Designing a nanobody against ribosomal protein uS17

The starting design is a nanobody that meets several strands and loops of its target, the bacterial small ribosomal subunit protein uS17, using CDR2, CDR3 and part of its framework. Every structure and outcome here comes from computational prediction, and no binding was measured.

Target: MAEPNPPHSQIPPPVPAAYTRGSRKTRTGEVISSSMNKTIVVRTVTRVPHPKFGKIVSQMKKFYVHDEANKAKTGDTVRIMETRPLSKLKRWRLVEIIQK

Starting design: QVQLVESGGGLAKPGGSLRLSCVATGTIISLYNMGWYRQAPGKDRELVAEILRSGTLVYADSVKGRFTISRDDAKNAVYLQMSDLKSEDTAVYYCNIDNLDGDEPPYDPFEYWGQGTRVTVSS

Modelled complex:
Amino acid sequence: MAEPNPPHSQIPPPVPAAYTRGSRKTRTGEVISSSMNKTIVVRTVTRVPHPKFGKIVSQMKKFYVHDEANKAKTGDTVRIMETRPLSKLKRWRLVEIIQK
Amino acid sequence: QVQLVESGGGLAKPGGSLRLSCVATGTIISLYNMGWYRQAPGKDRELVAEILRSGTLVYADSVKGRFTISRDDAKNAVYLQMSDLKSEDTAVYYCNIDNLDGDEPPYDPFEYWGQGTRVTVSS
């Protein structure tokens, strides 16, 4: 398990750069569909402490991800990055295929 | 306990039509995203069509203009109207329901799948 998040909540600093509009989140997940043109469906599973009980729980999320070159295929592990909204659904883009 | 029961699969000729139905019990479908995936022999499961709780429709590129997903809240059911069927549409079709959309990770993730209904399109 990676170390806990920095304790930014103890003495809250000024808004960090990661909080600003220019910061972009990244995620790693598995492609669960590549049946759309320039769009893949990616599922992520993240293990985090429950905010109330502290136990580690799994969080699951599904993203509609822009894949301009149609590179990724179902089953690939990919890295995705938050981007400006490309449509109602697409706010993420493919950065790299980590594992095929 | 949530259950999804697909029906309406079968044998069709190229150019034909089928209507798949998925009836849900144990939940109210209007609160969730519902959709259809399919798995052809020897291939990975892929998204076919989805109707999000927001009303947004998603279709695989290969089925746009031929397939229509719809929802009937009174019957607690989702449908896939398939027209102009092609041999590449041959697959087992699975209904699914989830709440995994949006930007915030859900602490109470909800995802269920049906058992599948087979569609065969033979020339």

Residues are numbered sequentially along each chain, without an antibody numbering scheme. The binder's framework residues L47 and D61 hydrogen-bond through their backbones near the target's S35. In CDR2, L52, T56 and V58 lie against the target's M36, Y64 and L89, while CDR3 runs alongside the target's Q59 to K62. Salt bridges join the binder's E50 and D98 to the target's K62, and the binder's E111 to the target's R43. Each candidate mutates the best design so far and is compared with it.

1. Once the P105→A variant is adopted, the binder is predicted to hold the target far more loosely. This CDR3 proline rests against the target's Q59, and with alanine no reliable complex emerges. Proline restricts the backbone, so its removal may disturb this version of the loop.

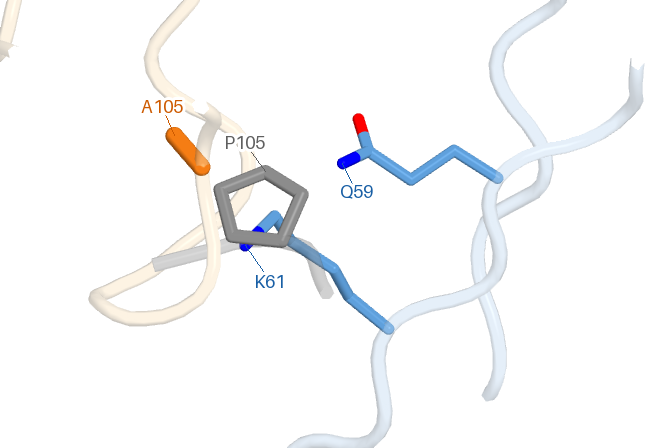
P105→A near the target's Q59 and K61, with the old side chain gray, the new one orange and target residues blue. Dashes in these pictures mark polar contacts in a single prediction; only those that persist from model to model count as bonds in the text.

2. Adding L100→I and P106→T to CDR3 should make binding much weaker. L100 lies along the target's M60, K61 and K62 and shares a backbone hydrogen bond with K62, whereas P106 only grazes the target. The variant cannot be placed with confidence, and either mutation could be responsible.

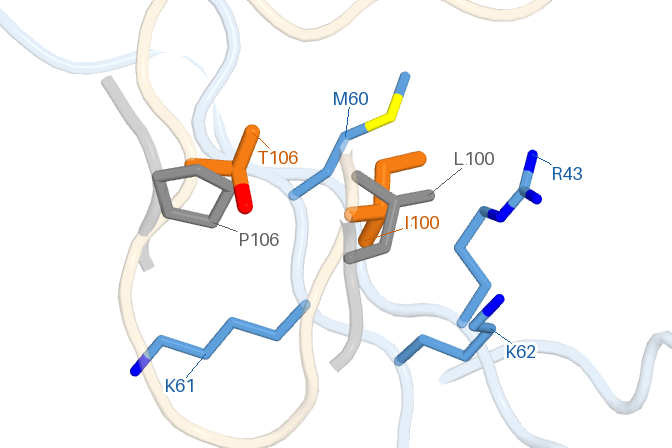
L100→I and P106→T with the target's R43, M60, K61 and K62.

3. Now, when it comes to L100→V alone, predicted binding gets worse. Valine keeps contact with the target's M60 and K61 but loses K62, whose backbone now bonds to the binder's G102. A shorter side chain that branches near the backbone seems to fit this strand less well than leucine.

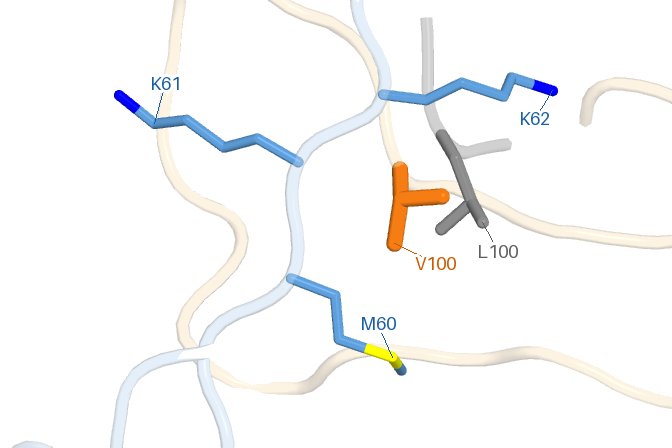
L100→V beside the target's M60, K61 and K62.

4. With E50→D and T56→S in CDR2, the binder is expected to bind more loosely. D50 retains the salt bridge to the target's K62 and the hydrogen bond to its Y64, and S56 still touches the target's L89. Both side chains are smaller, but the unchanged contacts do not explain the loss.

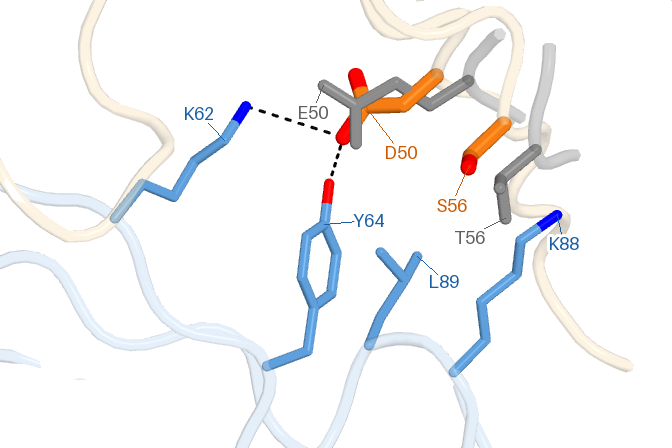
E50→D and T56→S with the target's K62, Y64, K88 and L89.

5. Introducing P105→D should weaken binding greatly. A negative charge replaces the ring that lies against the target's Q59, and no convincing pose is found. Since neutral alanine also fails, charge alone is unlikely to be the cause.

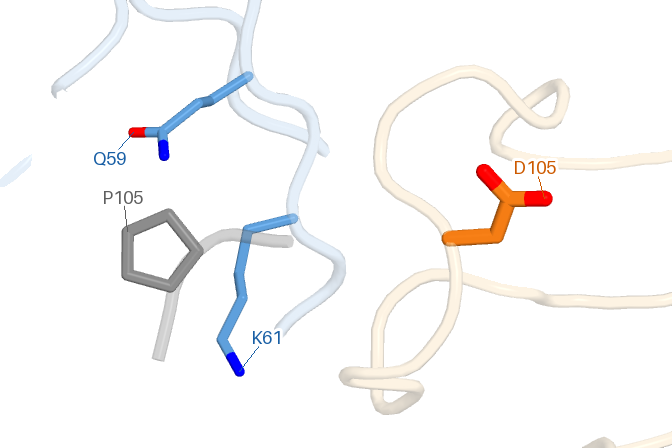
P105→D overlaid on the earlier pose, near the target's Q59 and K61.

6. As for D98→Y, modelled binding gets far worse. This CDR3 aspartate forms a salt bridge with the target's K62, which a bulky, neutral tyrosine cannot reproduce. The variant has no dependable pose, suggesting that the charge, the compact size or both matter.

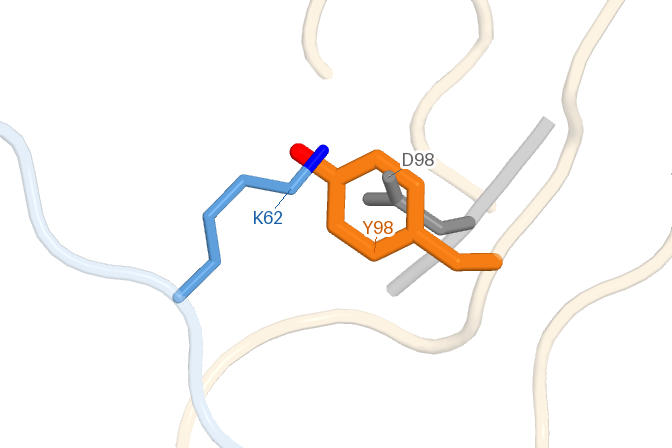
D98→Y beside the target's K62.

7. Once D98→S and L100→N are in place, the predicted hold on the target is much looser. Serine gives up the charge facing the target's K62, and asparagine puts a polar amide where leucine meets the target's M60 to K62. The complex becomes too uncertain to interpret, and the two effects cannot be separated.

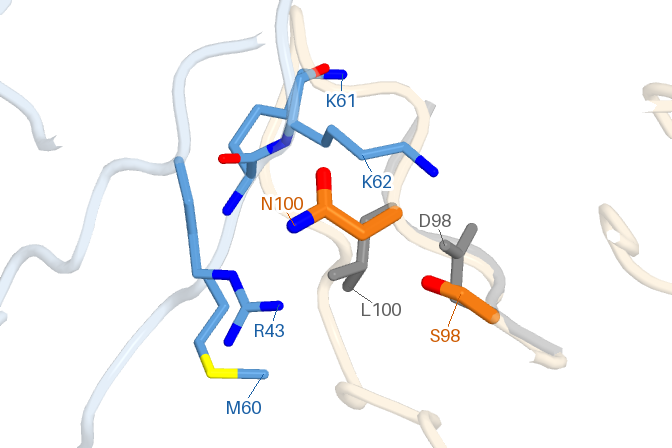
D98→S and L100→N overlaid on the earlier pose, with the target's R43, M60, K61 and K62.

8. Adding P106→S should make binding far weaker. The proline only brushes the target's Q59 and M60, yet the serine variant finds no reliable placement. So little contact cannot account for this, and the ring may instead be shaping CDR3 in its present sequence.

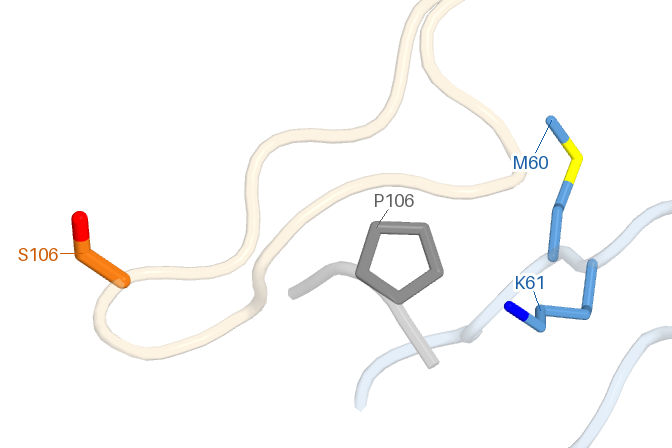
P106→S overlaid on the earlier pose, near the target's M60 and K61.

9. When it comes to L52→F and E104→D, predicted binding stays about where it was. In CDR2, phenylalanine keeps leucine's contact with the target's L89 and reaches its Y64, which the binder's L47 now touches too. Either acid at CDR3 position 104 merely skims the target's K61. Extra contact brings no clear gain, and the pair is not kept.

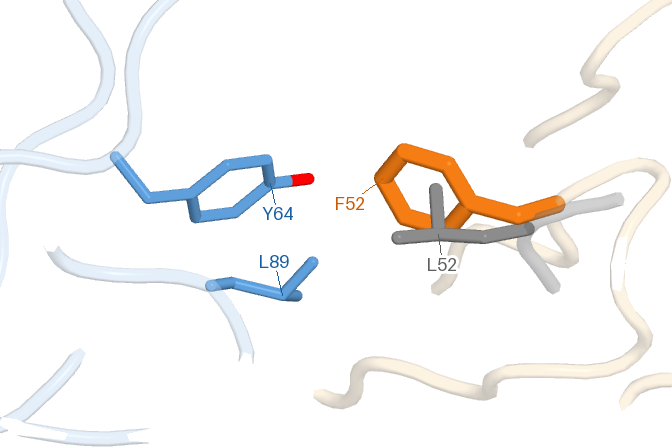
L52→F beside the target's Y64 and L89.

10. Carrying E50→M and Y107→F, the binder is expected to bind far more loosely. Methionine cannot supply E50's salt bridge to the target's K62 or its hydrogen bond to Y64. Phenylalanine removes only the hydroxyl from a CDR3 ring lying against the target's P51 and Q59. The lost acid is the likelier cause, but this is not isolated and no trustworthy pose remains.

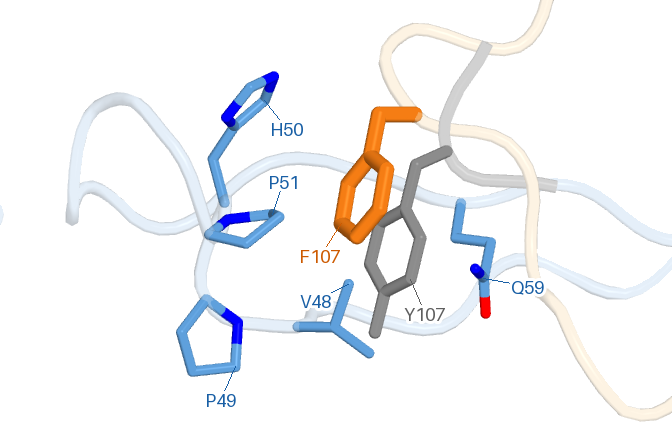
Y107→F with the target's V48, H50, P51 and Q59.

11. The mutation P105→S should make binding much weaker. Like alanine and aspartate, serine leaves the binder without a dependable placement once the proline beside the target's Q59 is gone. That such different side chains fail alike points toward backbone shape.

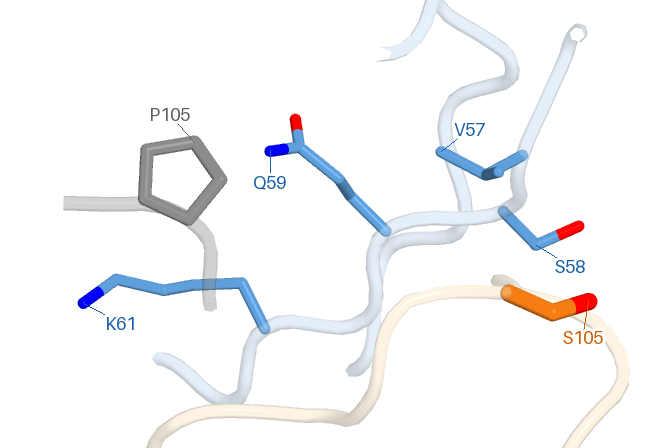
P105→S overlaid on the earlier pose, near the target's V57, S58, Q59 and K61.

12. Turning to P109→S, predicted binding gets better. The CDR3 proline simply rests against the target's M60. Serine keeps that contact and adds hydrogen bonds to the backbone of the target's S58 and M60, so a small polar residue seems to suit this strand edge. This becomes the best design so far.

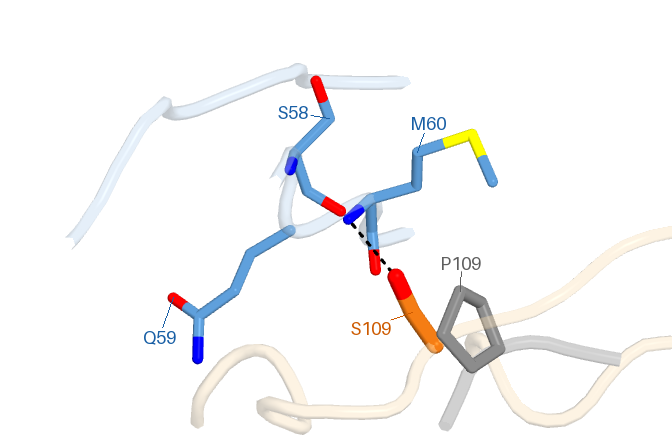
P109→S beside the target's S58, Q59 and M60.

13. Once Y59→V and G102→Y are adopted, the modelled binding is looser. The binder's position 59, in CDR2, has only marginal contact with the target's M36 before and after. In CDR3, tyrosine reaches the target's F63 and R91, where glycine only grazes K61 to F63. The added contact does not explain the decline, and the candidate is dropped.

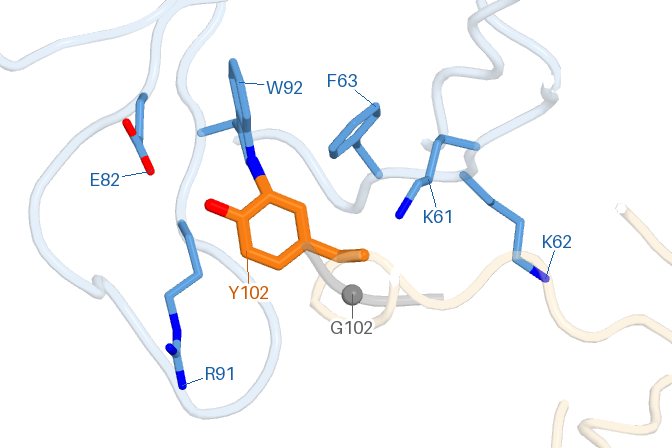
G102→Y with the target's K61, K62, F63, E82, R91 and W92.

14. Adding L100→D and D101→F should make binding far weaker. Aspartate replaces the leucine lying along the target's M60 to K62, while phenylalanine replaces a CDR3 acid that hardly meets the target at this stage. No credible pose results. The other losses involving L100 make it the main suspect, though this pair cannot prove it.

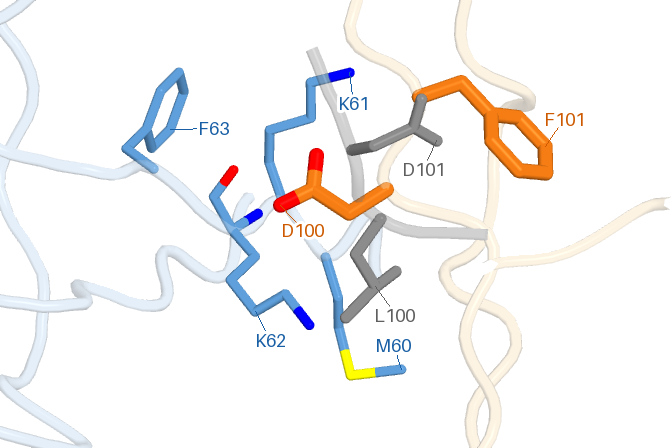
L100→D and D101→F overlaid on the earlier pose, with the target's M60, K61, K62 and F63.

15. In the case of V58→A and Y107→P, predicted binding improves. In CDR2, alanine keeps the target's M36 but loses its Y64. In CDR3, proline gives up tyrosine's contacts with the target's V48, P51 and Q59 and just brushes H50. The binder's L47 also takes over contact with the target's M36 from the binder's D61, which loses a hydrogen bond to the target's N37. These contacts do not explain the gain, though proline may favor a useful loop shape. Both mutations are carried forward.

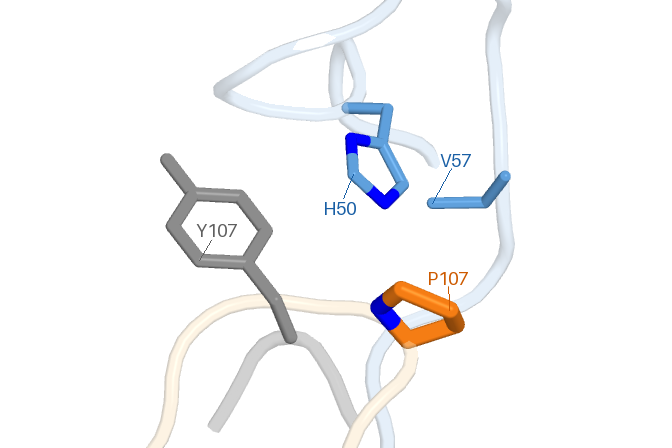
Y107→P near the target's H50 and V57, with the old binder laid onto the new pose.

16. With P106→S made in this newer design, the binder is predicted to bind about as before. Serine loosens proline's contact with the target's Q59, but the binder's D103 gains a salt bridge to the target's K25 and contact with its W92. The binder's E104 also makes a backbone hydrogen bond to the target's K61. The mutation is not kept, but the contrast with candidate 8 teaches that a substitution's effect depends on the surrounding sequence.

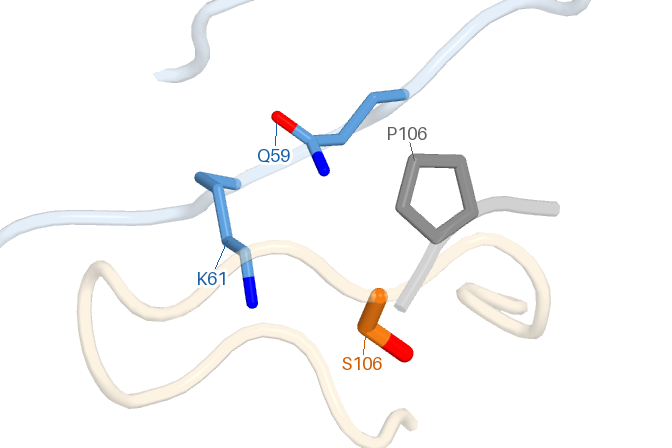
P106→S near the target's Q59 and K61, with the old binder laid onto the new pose.

17. Adding D101→F and P105→G should make binding tighter. Position 101 stays on the fringe of the target's K62. P105 by now only skims the target's P51, whereas glycine makes a backbone hydrogen bond to its Q59. The binder's D103 gains salt bridges to the target's K25 and R27, and the binder's D61 regains the target's M36. Glycine may let the altered loop adopt a better shape, although neither mutation can be credited alone. The pair joins the best design so far.

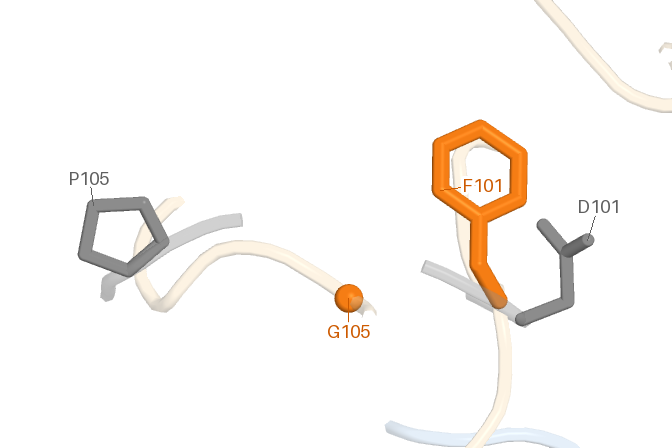
D101→F and P105→G, with the old binder laid onto the new pose.

18. Now, with G102→T, predicted binding gets worse. Glycine shares a backbone hydrogen bond with the target's K62, while threonine only grazes its K61. The binder's D103 loses its salt bridges to the target's K25 and R27 and its contact with F63, and small gains elsewhere do not compensate. A side chain here probably hinders the loop's close approach, which would also fit the tyrosine in candidate 13.

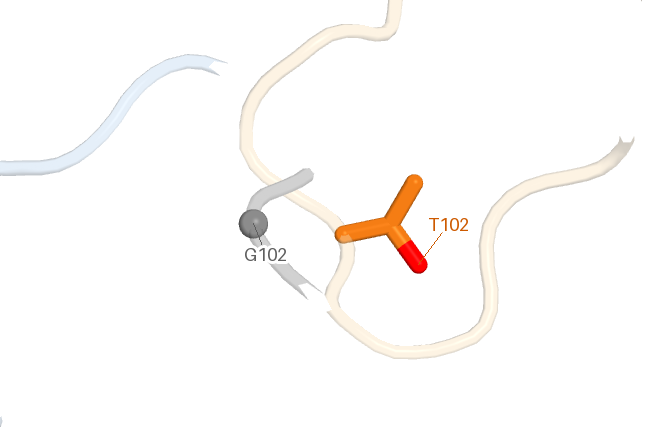
G102→T, with the old binder laid onto the new pose.

The best design overall is candidate 17, which carries V58→A, D101→F, P105→G, Y107→P and P109→S. It has a confidently modelled interface and is predicted to bind far better than the start.

Final design: QVQLVESGGGLAKPGGSLRLSCVATGTIISLYNMGWYRQAPGKDRELVAEILRSGTLAYADSVKGRFTISRDDAKNAVYLQMSDLKSEDTAVYYCNIDNLFGDEGPPDSFEYWGQGTRVTVSS

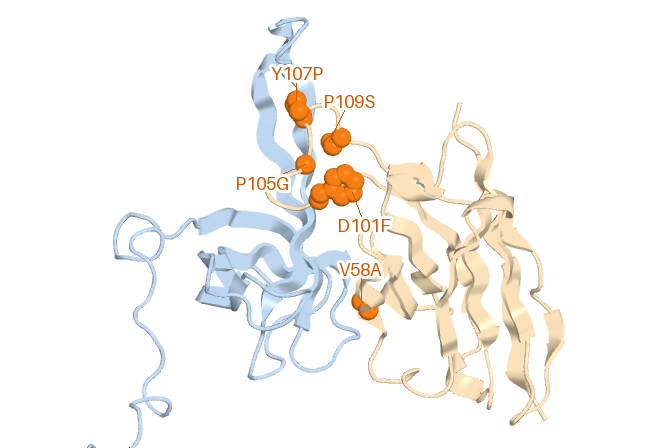
The whole final complex, with the target pale blue, the binder pale orange and side chains that differ from the start as orange spheres.

The predictions favor a binder that follows the target's strand from S58 to K62 closely. That means leucine at binder position 100, glycine at 102 for the backbone bond to K62, and serine at 109 to hydrogen-bond to the strand edge. They also favor acids facing the target's basic residues: E50 and D98 at K62, and D103 among K25, R27 and K61, despite the target's acidic E82 nearby. The binder's E111 pairing with the target's R43 and the framework bonds near the target's S35 persist but are never tested. In CDR2, modest side chains appear sufficient against the target's M36, Y64 and L89.

The changes to avoid, by these predictions, are replacing L100, adding bulk at 102 and removing the acids that face the target's K62. The binder's positions 105 to 107 are best judged together: the starting loop needs its prolines at 105 and 106, while the final one fares better with glycine, proline and proline across these positions.